Interviewer: The target is a MutT/Nudix family hydrolase from Bacillota: MDQLRYTICFIKREDEVLLLNREKPSWMGSWNGVGGKFQNSETPMECILREIHEETGMKFQEAKFKGIVTWDEGDKDIGGMYLFLIEVPANYNYSVPVKTREGILDWKKISWVMNPENTGIAANVPKYLPKMLKEEGEFRYHCVFKNKMLLGVNIEEI

The starting design is a 66-residue minibinder: NDDDATDREEPFELSVRLKGEGRSVTMRVRGLTRRQAQVLFNRLFDVFMSGDAAALQAFQDEHAAR

The two are predicted to dock like this:
Amino acid sequence: MDQLRYTICFIKREDEVLLLNREKPSWMGSWNGVGGKFQNSETPMECILREIHEETGMKFQEAKFKGIVTWDEGDKDIGGMYLFLIEVPANYNYSVPVKTREGILDWKKISWVMNPENTGIAANVPKYLPKMLKEEGEFRYHCVFKNKMLLGVNIEEI
Amino acid sequence: NDDDATDREEPFELSVRLKGEGRSVTMRVRGLTRRQAQVLFNRLFDVFMSGDAAALQAFQDEHAAR
Repeated sequence: MDQLRYTICFIKREDEVLLLNREKPSWMGSWNGVGGKFQNSETPMECILREIHEETGMKFQEAKFKGIVTWDEGDKDIGGMYLFLIEVPANYNYSVPVKTREGILDWKKISWVMNPENTGIAANVPKYLPKMLKEEGEFRYHCVFKNKMLLGVNIEEI
Repeated sequence: NDDDATDREEPFELSVRLKGEGRSVTMRVRGLTRRQAQVLFNRLFDVFMSGDAAALQAFQDEHAAR
């Protein structure tokens, strides 16, 4: 089908994931994974590895594809992103917080992400993060927003 | 003690749908603030993903009476 416009990656270290709070409109104001829009004729893998390097300085040769996250806010505003995972060792040395041109990077506890009262995390992240971290296979996580609130999630294996 | 959430926000009807793992659930709840609705959705989602059908039914029974 049509190519999705974004890639996103969660870099996991033990019980933490590296998140970025962006200072600019795309995903601004909430903690979210590292990623962004495609450039030129990149594959999804090329895009996410480039975005990780640009946003964090980290260089990886690969990331594990975990499926896609798609969303709509009514029938006319459909978007989506390719979802990736990188796992690093518990002793991986990357000191945070880091102020970057894109915003602030920090290691966040997965328990913090999953707290139902959390208003700092992008609303859809807690709906796919546990499954994408623990399960083999690739899934589509379709998120339905109404009045800018996340009110529906459909999960299917792809 | 009489801090009525409706004085701060218009009444909100929450209508949610979850589907996955060969199951689905829908639920409607009235009288919530926007924040209460989001927290309730987050909790419903967690119960749904737990796979505990009894817990899911109990959650629905508790909140569907609002």

How does it sit?

Designer: Every structure and binding change here is computed by a prediction model, not measured. The binder's first strand pairs, backbone to backbone, with target Leu151, Val153 and Ile155. Its second helix sets Phe41 and Phe45 against that target strand and target Lys127, while binder Arg35 and Asn42 reach the target loop carrying Pro116 and Glu117.

Interviewer: Is complex formation favoured by tryptophan in place of the binder's Phe45?

Designer: Strongly disfavoured, in the prediction. Phenylalanine rests against target Lys127, Val153 and Ile155, whereas the variant finds no reliable placement. The larger ring may not fit.

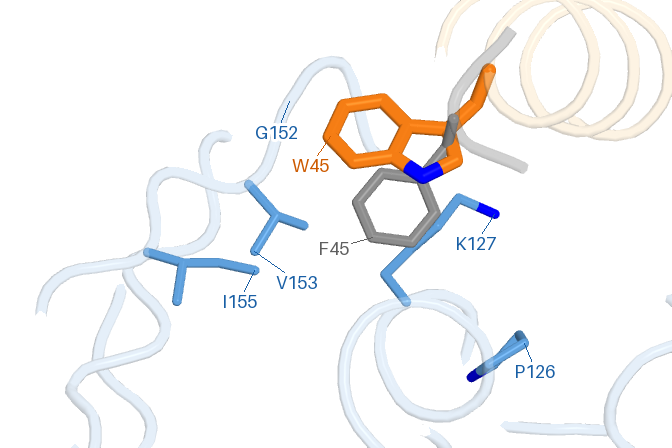
Tryptophan in place of Phe45 near target Lys127, Val153 and Ile155, with the old side chain gray, the new orange and target residues blue. Each close-up shows one of several predicted models, with close polar atoms joined by dashes; only those that persist from model to model count as bonds in the text.

Interviewer: Is binding preserved with asparagine in place of Asp46?

Designer: No, predicted binding falls sharply. This helix aspartate only grazes target Met114, yet its neutral counterpart leaves the docking uncertain. The contacts don't explain it.

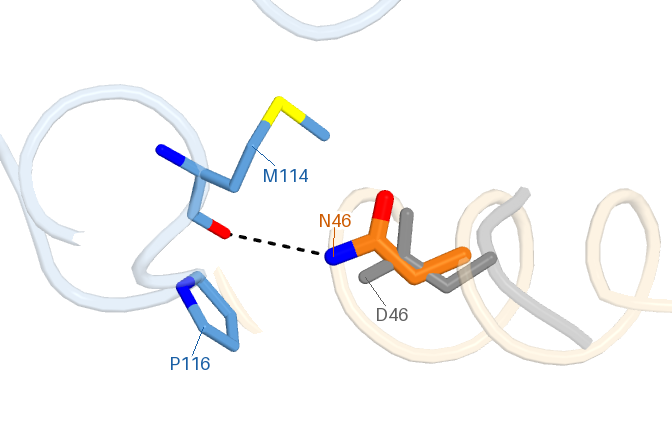
Asparagine in place of Asp46, near target Met114 and Pro116.

Interviewer: True or false: isoleucine in place of Gly20 would boost affinity.

Designer: True, predicted affinity rises greatly, and this becomes the baseline. Glycine hardly reaches target Ile155. Isoleucine, whose branched shape suits a strand, packs against it, probably burying more nonpolar surface. Binder Glu21 also gains a backbone hydrogen bond to that residue, although a few contacts elsewhere lapse.

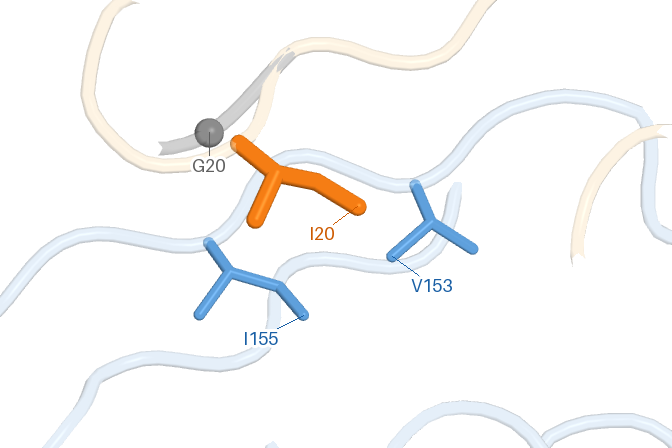
Isoleucine in place of Gly20, near target Val153 and Ile155.

Interviewer: With Ile20 carried forward, is tyrosine in place of Leu14 a gain or a loss?

Designer: Seemingly a wash in the model, so leucine stays. On this baseline the strand leucine touches target Met149. Tyrosine reaches target Leu151 too, while binder Arg35 loses its salt bridge to target Glu117.

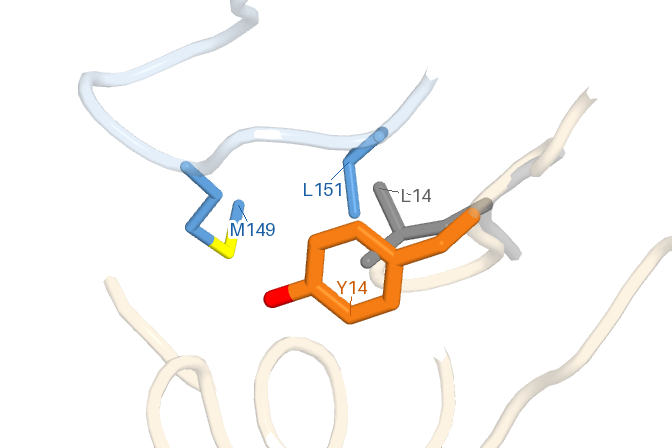
Tyrosine in place of Leu14, near target Met149 and Leu151.

Interviewer: Does tryptophan in place of Phe41 favour the complex?

Designer: It is predicted to disfavour it heavily. Phenylalanine nestles against target Lys127 and the stretch from Leu150 to Val153. Tryptophan adds a hydrogen bond to the target's Leu150 backbone but loses Leu151 and Gly152. The binder shifts, and its Gln38 lets go of target Leu150, suggesting the ring is too bulky.

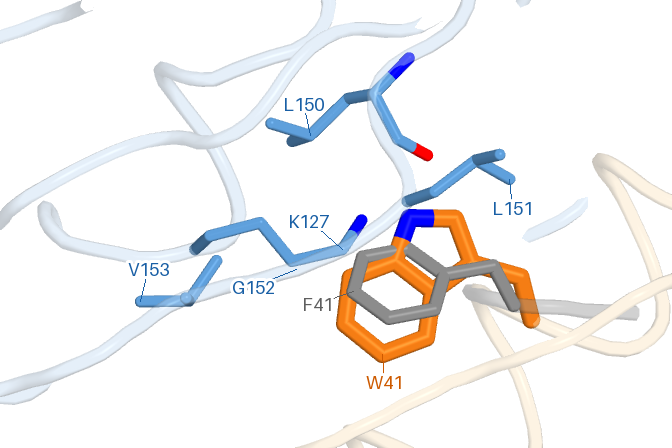
Tryptophan in place of Phe41, near target Lys127 and Leu150 to Val153.

Interviewer: Does binding survive isoleucine in place of Arg35?

Designer: Modelled binding is much reduced. Arginine pairs with target Glu117, and isoleucine yields no dependable complex. Lost charge may contribute, but that bridge disappears harmlessly in the Leu14 step, so it is unlikely to be the whole reason.

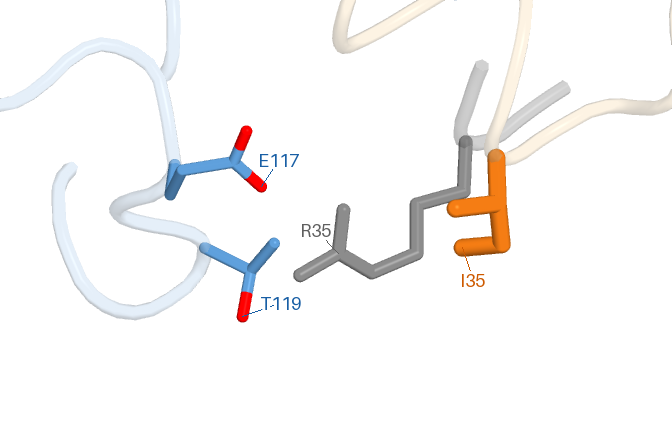
Isoleucine in place of Arg35, overlaid on the earlier pose near target Glu117 and Thr119.

Interviewer: True or false: methionine in place of Asn42 would raise affinity.

Designer: False, computed affinity drops steeply. Asparagine lies against target Pro116, hydrogen bonding to its backbone and to target Lys127. Methionine cannot reproduce those bonds, which may be why the variant has no convincing placement.

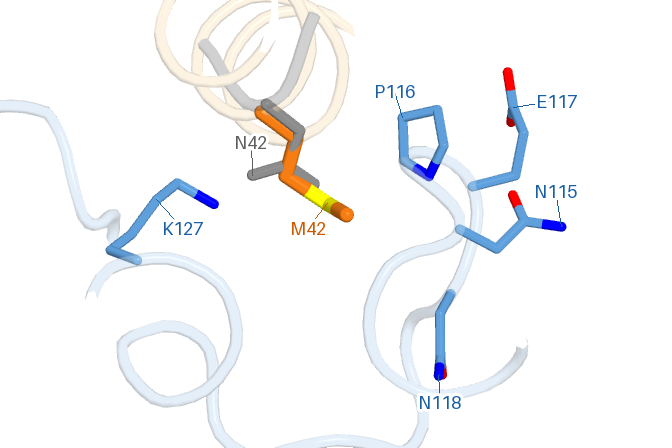
Methionine in place of Asn42, overlaid on the earlier pose near target Pro116 and Lys127.

Interviewer: Gain or loss for methionine in place of Asp46?

Designer: A large predicted loss. Aspartate brushes target Met114 and Pro116, while methionine holds no lasting contact. The binder shifts, parting its Val16 from target Leu151 and undoing its Gln38 packing against target Leu150.

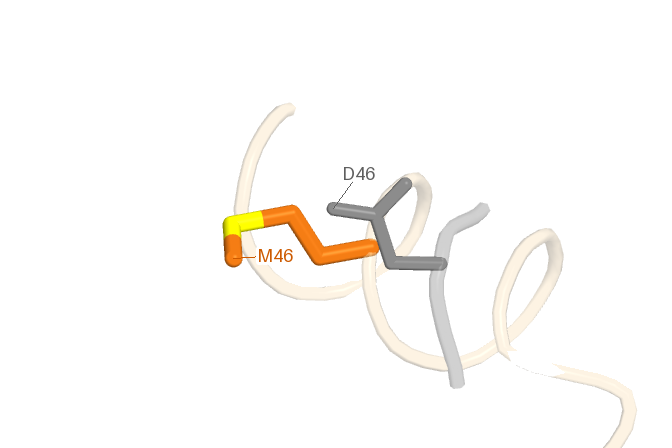
Methionine in place of Asp46, with the old binder overlaid on the new pose.

Interviewer: Is association favoured by methionine in place of Ala37?

Designer: Strongly disfavoured, as modelled. This helix alanine just reaches target Met149, and with methionine the binder's position becomes uncertain. There may be no room for a long side chain.

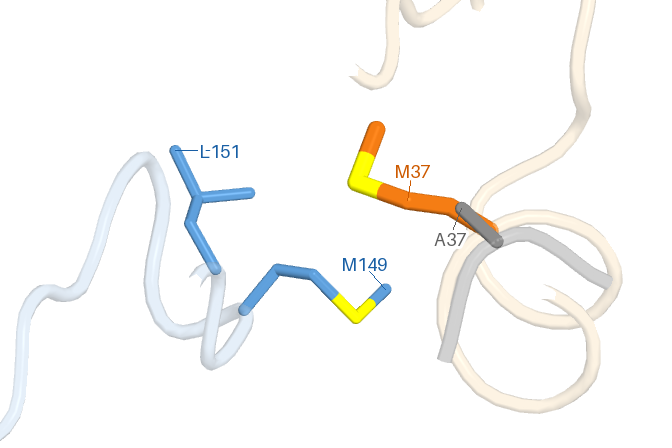
Methionine in place of Ala37, near target Met149 and Leu151.

Interviewer: Is binding retained with tyrosine in place of Asp46?

Designer: No, it is predicted to be far weaker. The light touch on target Met114 and Pro116 gives way to no trustworthy arrangement. Asparagine, methionine and tyrosine all remove a negative charge, so that charge may matter, though no contact shows why.

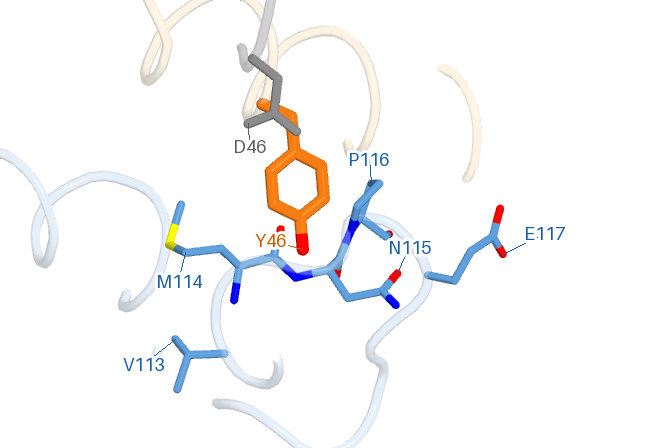
Tyrosine in place of Asp46, overlaid on the earlier pose near target Met114 and Pro116.

Interviewer: True or false: leucine in place of Arg34 would strengthen binding.

Designer: False, expected affinity goes down. Leucine keeps this helix position against target Met149 but loses the hydrogen bond to the target's Asn147 backbone, so arginine's polar tip seems useful.

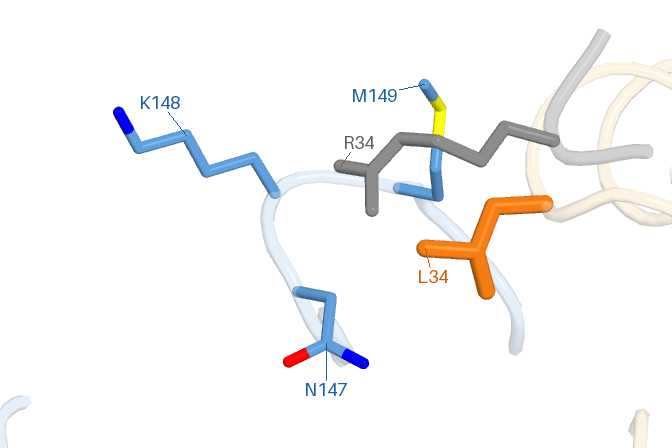
Leucine in place of Arg34, near target Asn147 and Met149.

Interviewer: Would you call tryptophan in place of Gln38 a gain or a loss?

Designer: A heavy loss, by the prediction. From the helix, glutamine leans on target Leu150 and hydrogen bonds to its backbone. Tryptophan gives no credible docking, perhaps because its rigid ring cannot match that geometry.

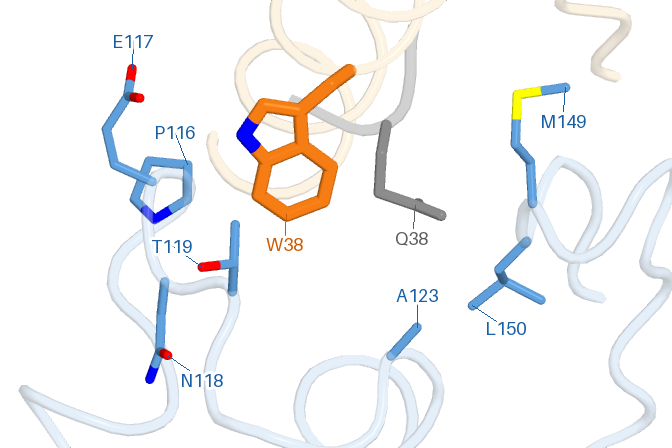
Tryptophan in place of Gln38, overlaid on the earlier pose near target Ala123, Met149 and Leu150.

Interviewer: Is the complex favoured or disfavoured by arginine in place of Lys19?

Designer: Neither, predicted formation is about the same, and lysine stays. Both bond to target Val153 and Ile155 through the backbone, which the change leaves intact.

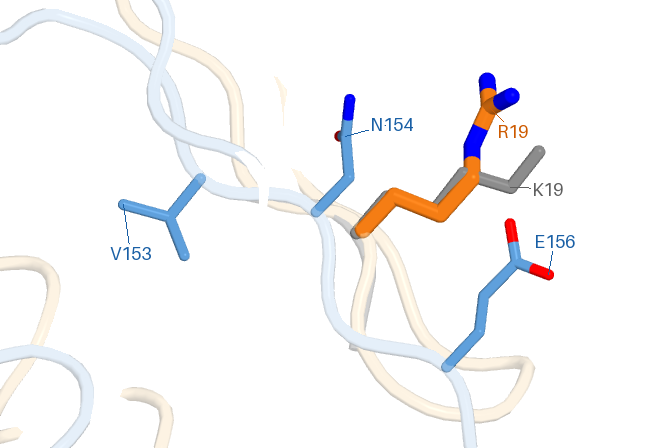
Arginine in place of Lys19, near target Val153, Asn154 and Glu156.

Interviewer: Is binding preserved with tyrosine in place of Glu10?

Designer: No, computed binding is greatly reduced. This loop glutamate has no consistent target partner, yet the variant cannot be placed reliably. The contacts offer no explanation.

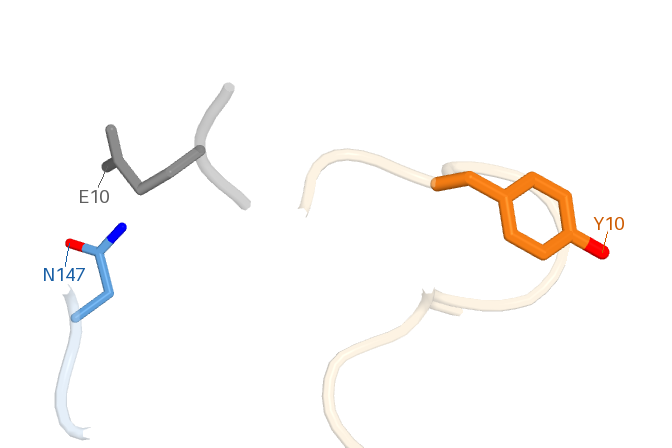
Tyrosine in place of Glu10, overlaid on the earlier pose near target Asn147.

Interviewer: True or false: methionine in place of Gln38 would boost affinity.

Designer: False, predicted affinity falls a long way. No dependable complex emerges, although methionine is close to glutamine in size. Together with the tryptophan result, this suggests the amide's bond to the target's Leu150 backbone matters.

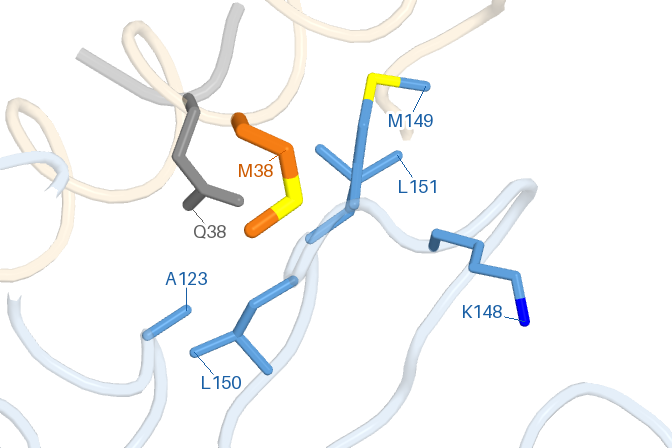
Methionine in place of Gln38, overlaid on the earlier pose near target Met149, Leu150 and Leu151.

Interviewer: Is tyrosine in place of Lys19 a gain or a loss?

Designer: Seemingly neither in the model, so the baseline stands. The backbone bonds to target Val153 and Ile155 persist, and binder Arg35 again loses its salt bridge without evident cost.

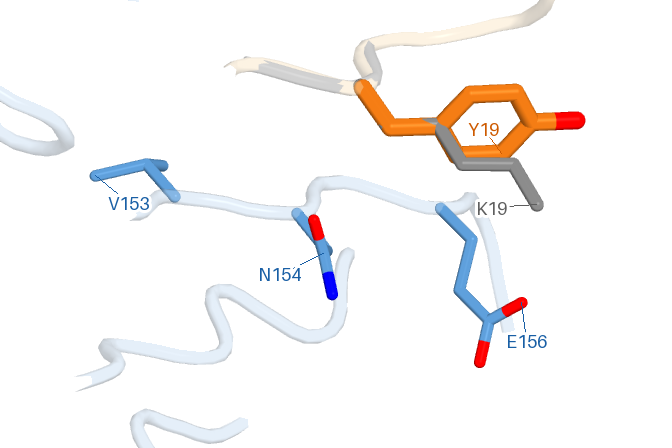
Tyrosine in place of Lys19, near target Val153, Asn154 and Glu156.

Interviewer: Does leucine in place of Val16 favour complex formation?

Designer: It is predicted to favour it, and this becomes the baseline. Both strand residues rest on target Leu151. With the partner unchanged, a plausible reason is that leucine's extra reach gives a snugger fit.

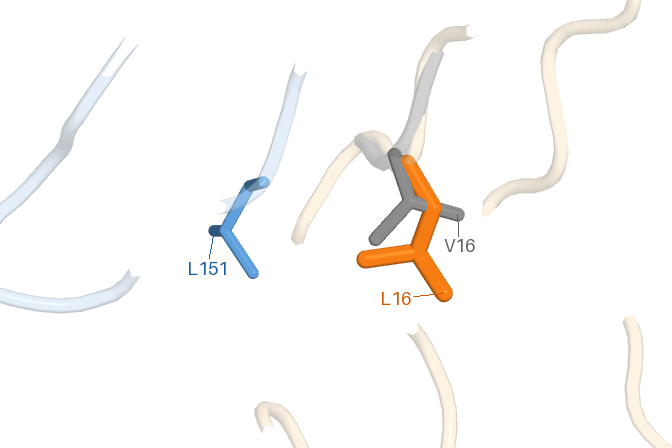
Leucine in place of Val16, near target Leu151.

Interviewer: Which design comes out best?

Designer: The one with isoleucine in place of Gly20 and leucine in place of Val16. Its interface is confidently modelled, and it is predicted to bind far better than the start: NDDDATDREEPFELSLRLKIEGRSVTMRVRGLTRRQAQVLFNRLFDVFMSGDAAALQAFQDEHAAR

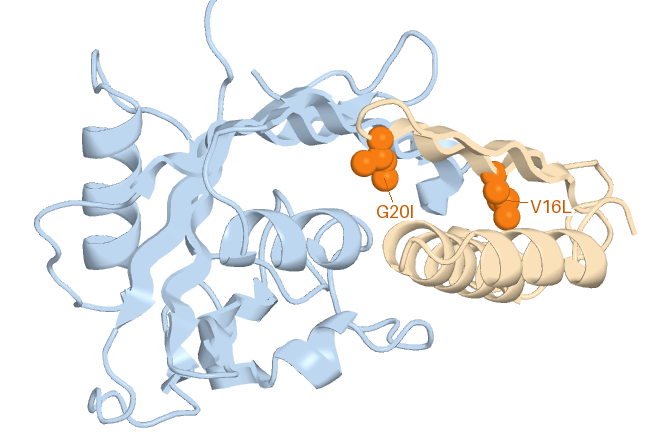
The final complex, target pale blue and binder pale orange, with binder Leu16 and Ile20 as orange spheres.

Interviewer: What does this target want from a binder?

Designer: The predictions favour a strand paired with target Leu151 to Ile155 through the backbone of binder positions 17, 19 and 21. Nonpolar side chains cover that stretch, with binder Leu14 and Leu16 on target Leu151, Leu18 on target Val153, and Ile20 on target Ile155. Binder position 14 tolerates tyrosine, and 19 accepts arginine or tyrosine.

On the binder's helix, they favour phenylalanines at 41 and 45 against target Lys127, and the amides of Gln38 and Asn42 bonding to target backbone. They also favour keeping the binder's small Ala37 and its charged Glu10, Arg34, Arg35 and Asp46, though the contacts explain these less well. They argue against enlarging the phenylalanines to tryptophan, or trading the helix's polar contacts for greasy ones.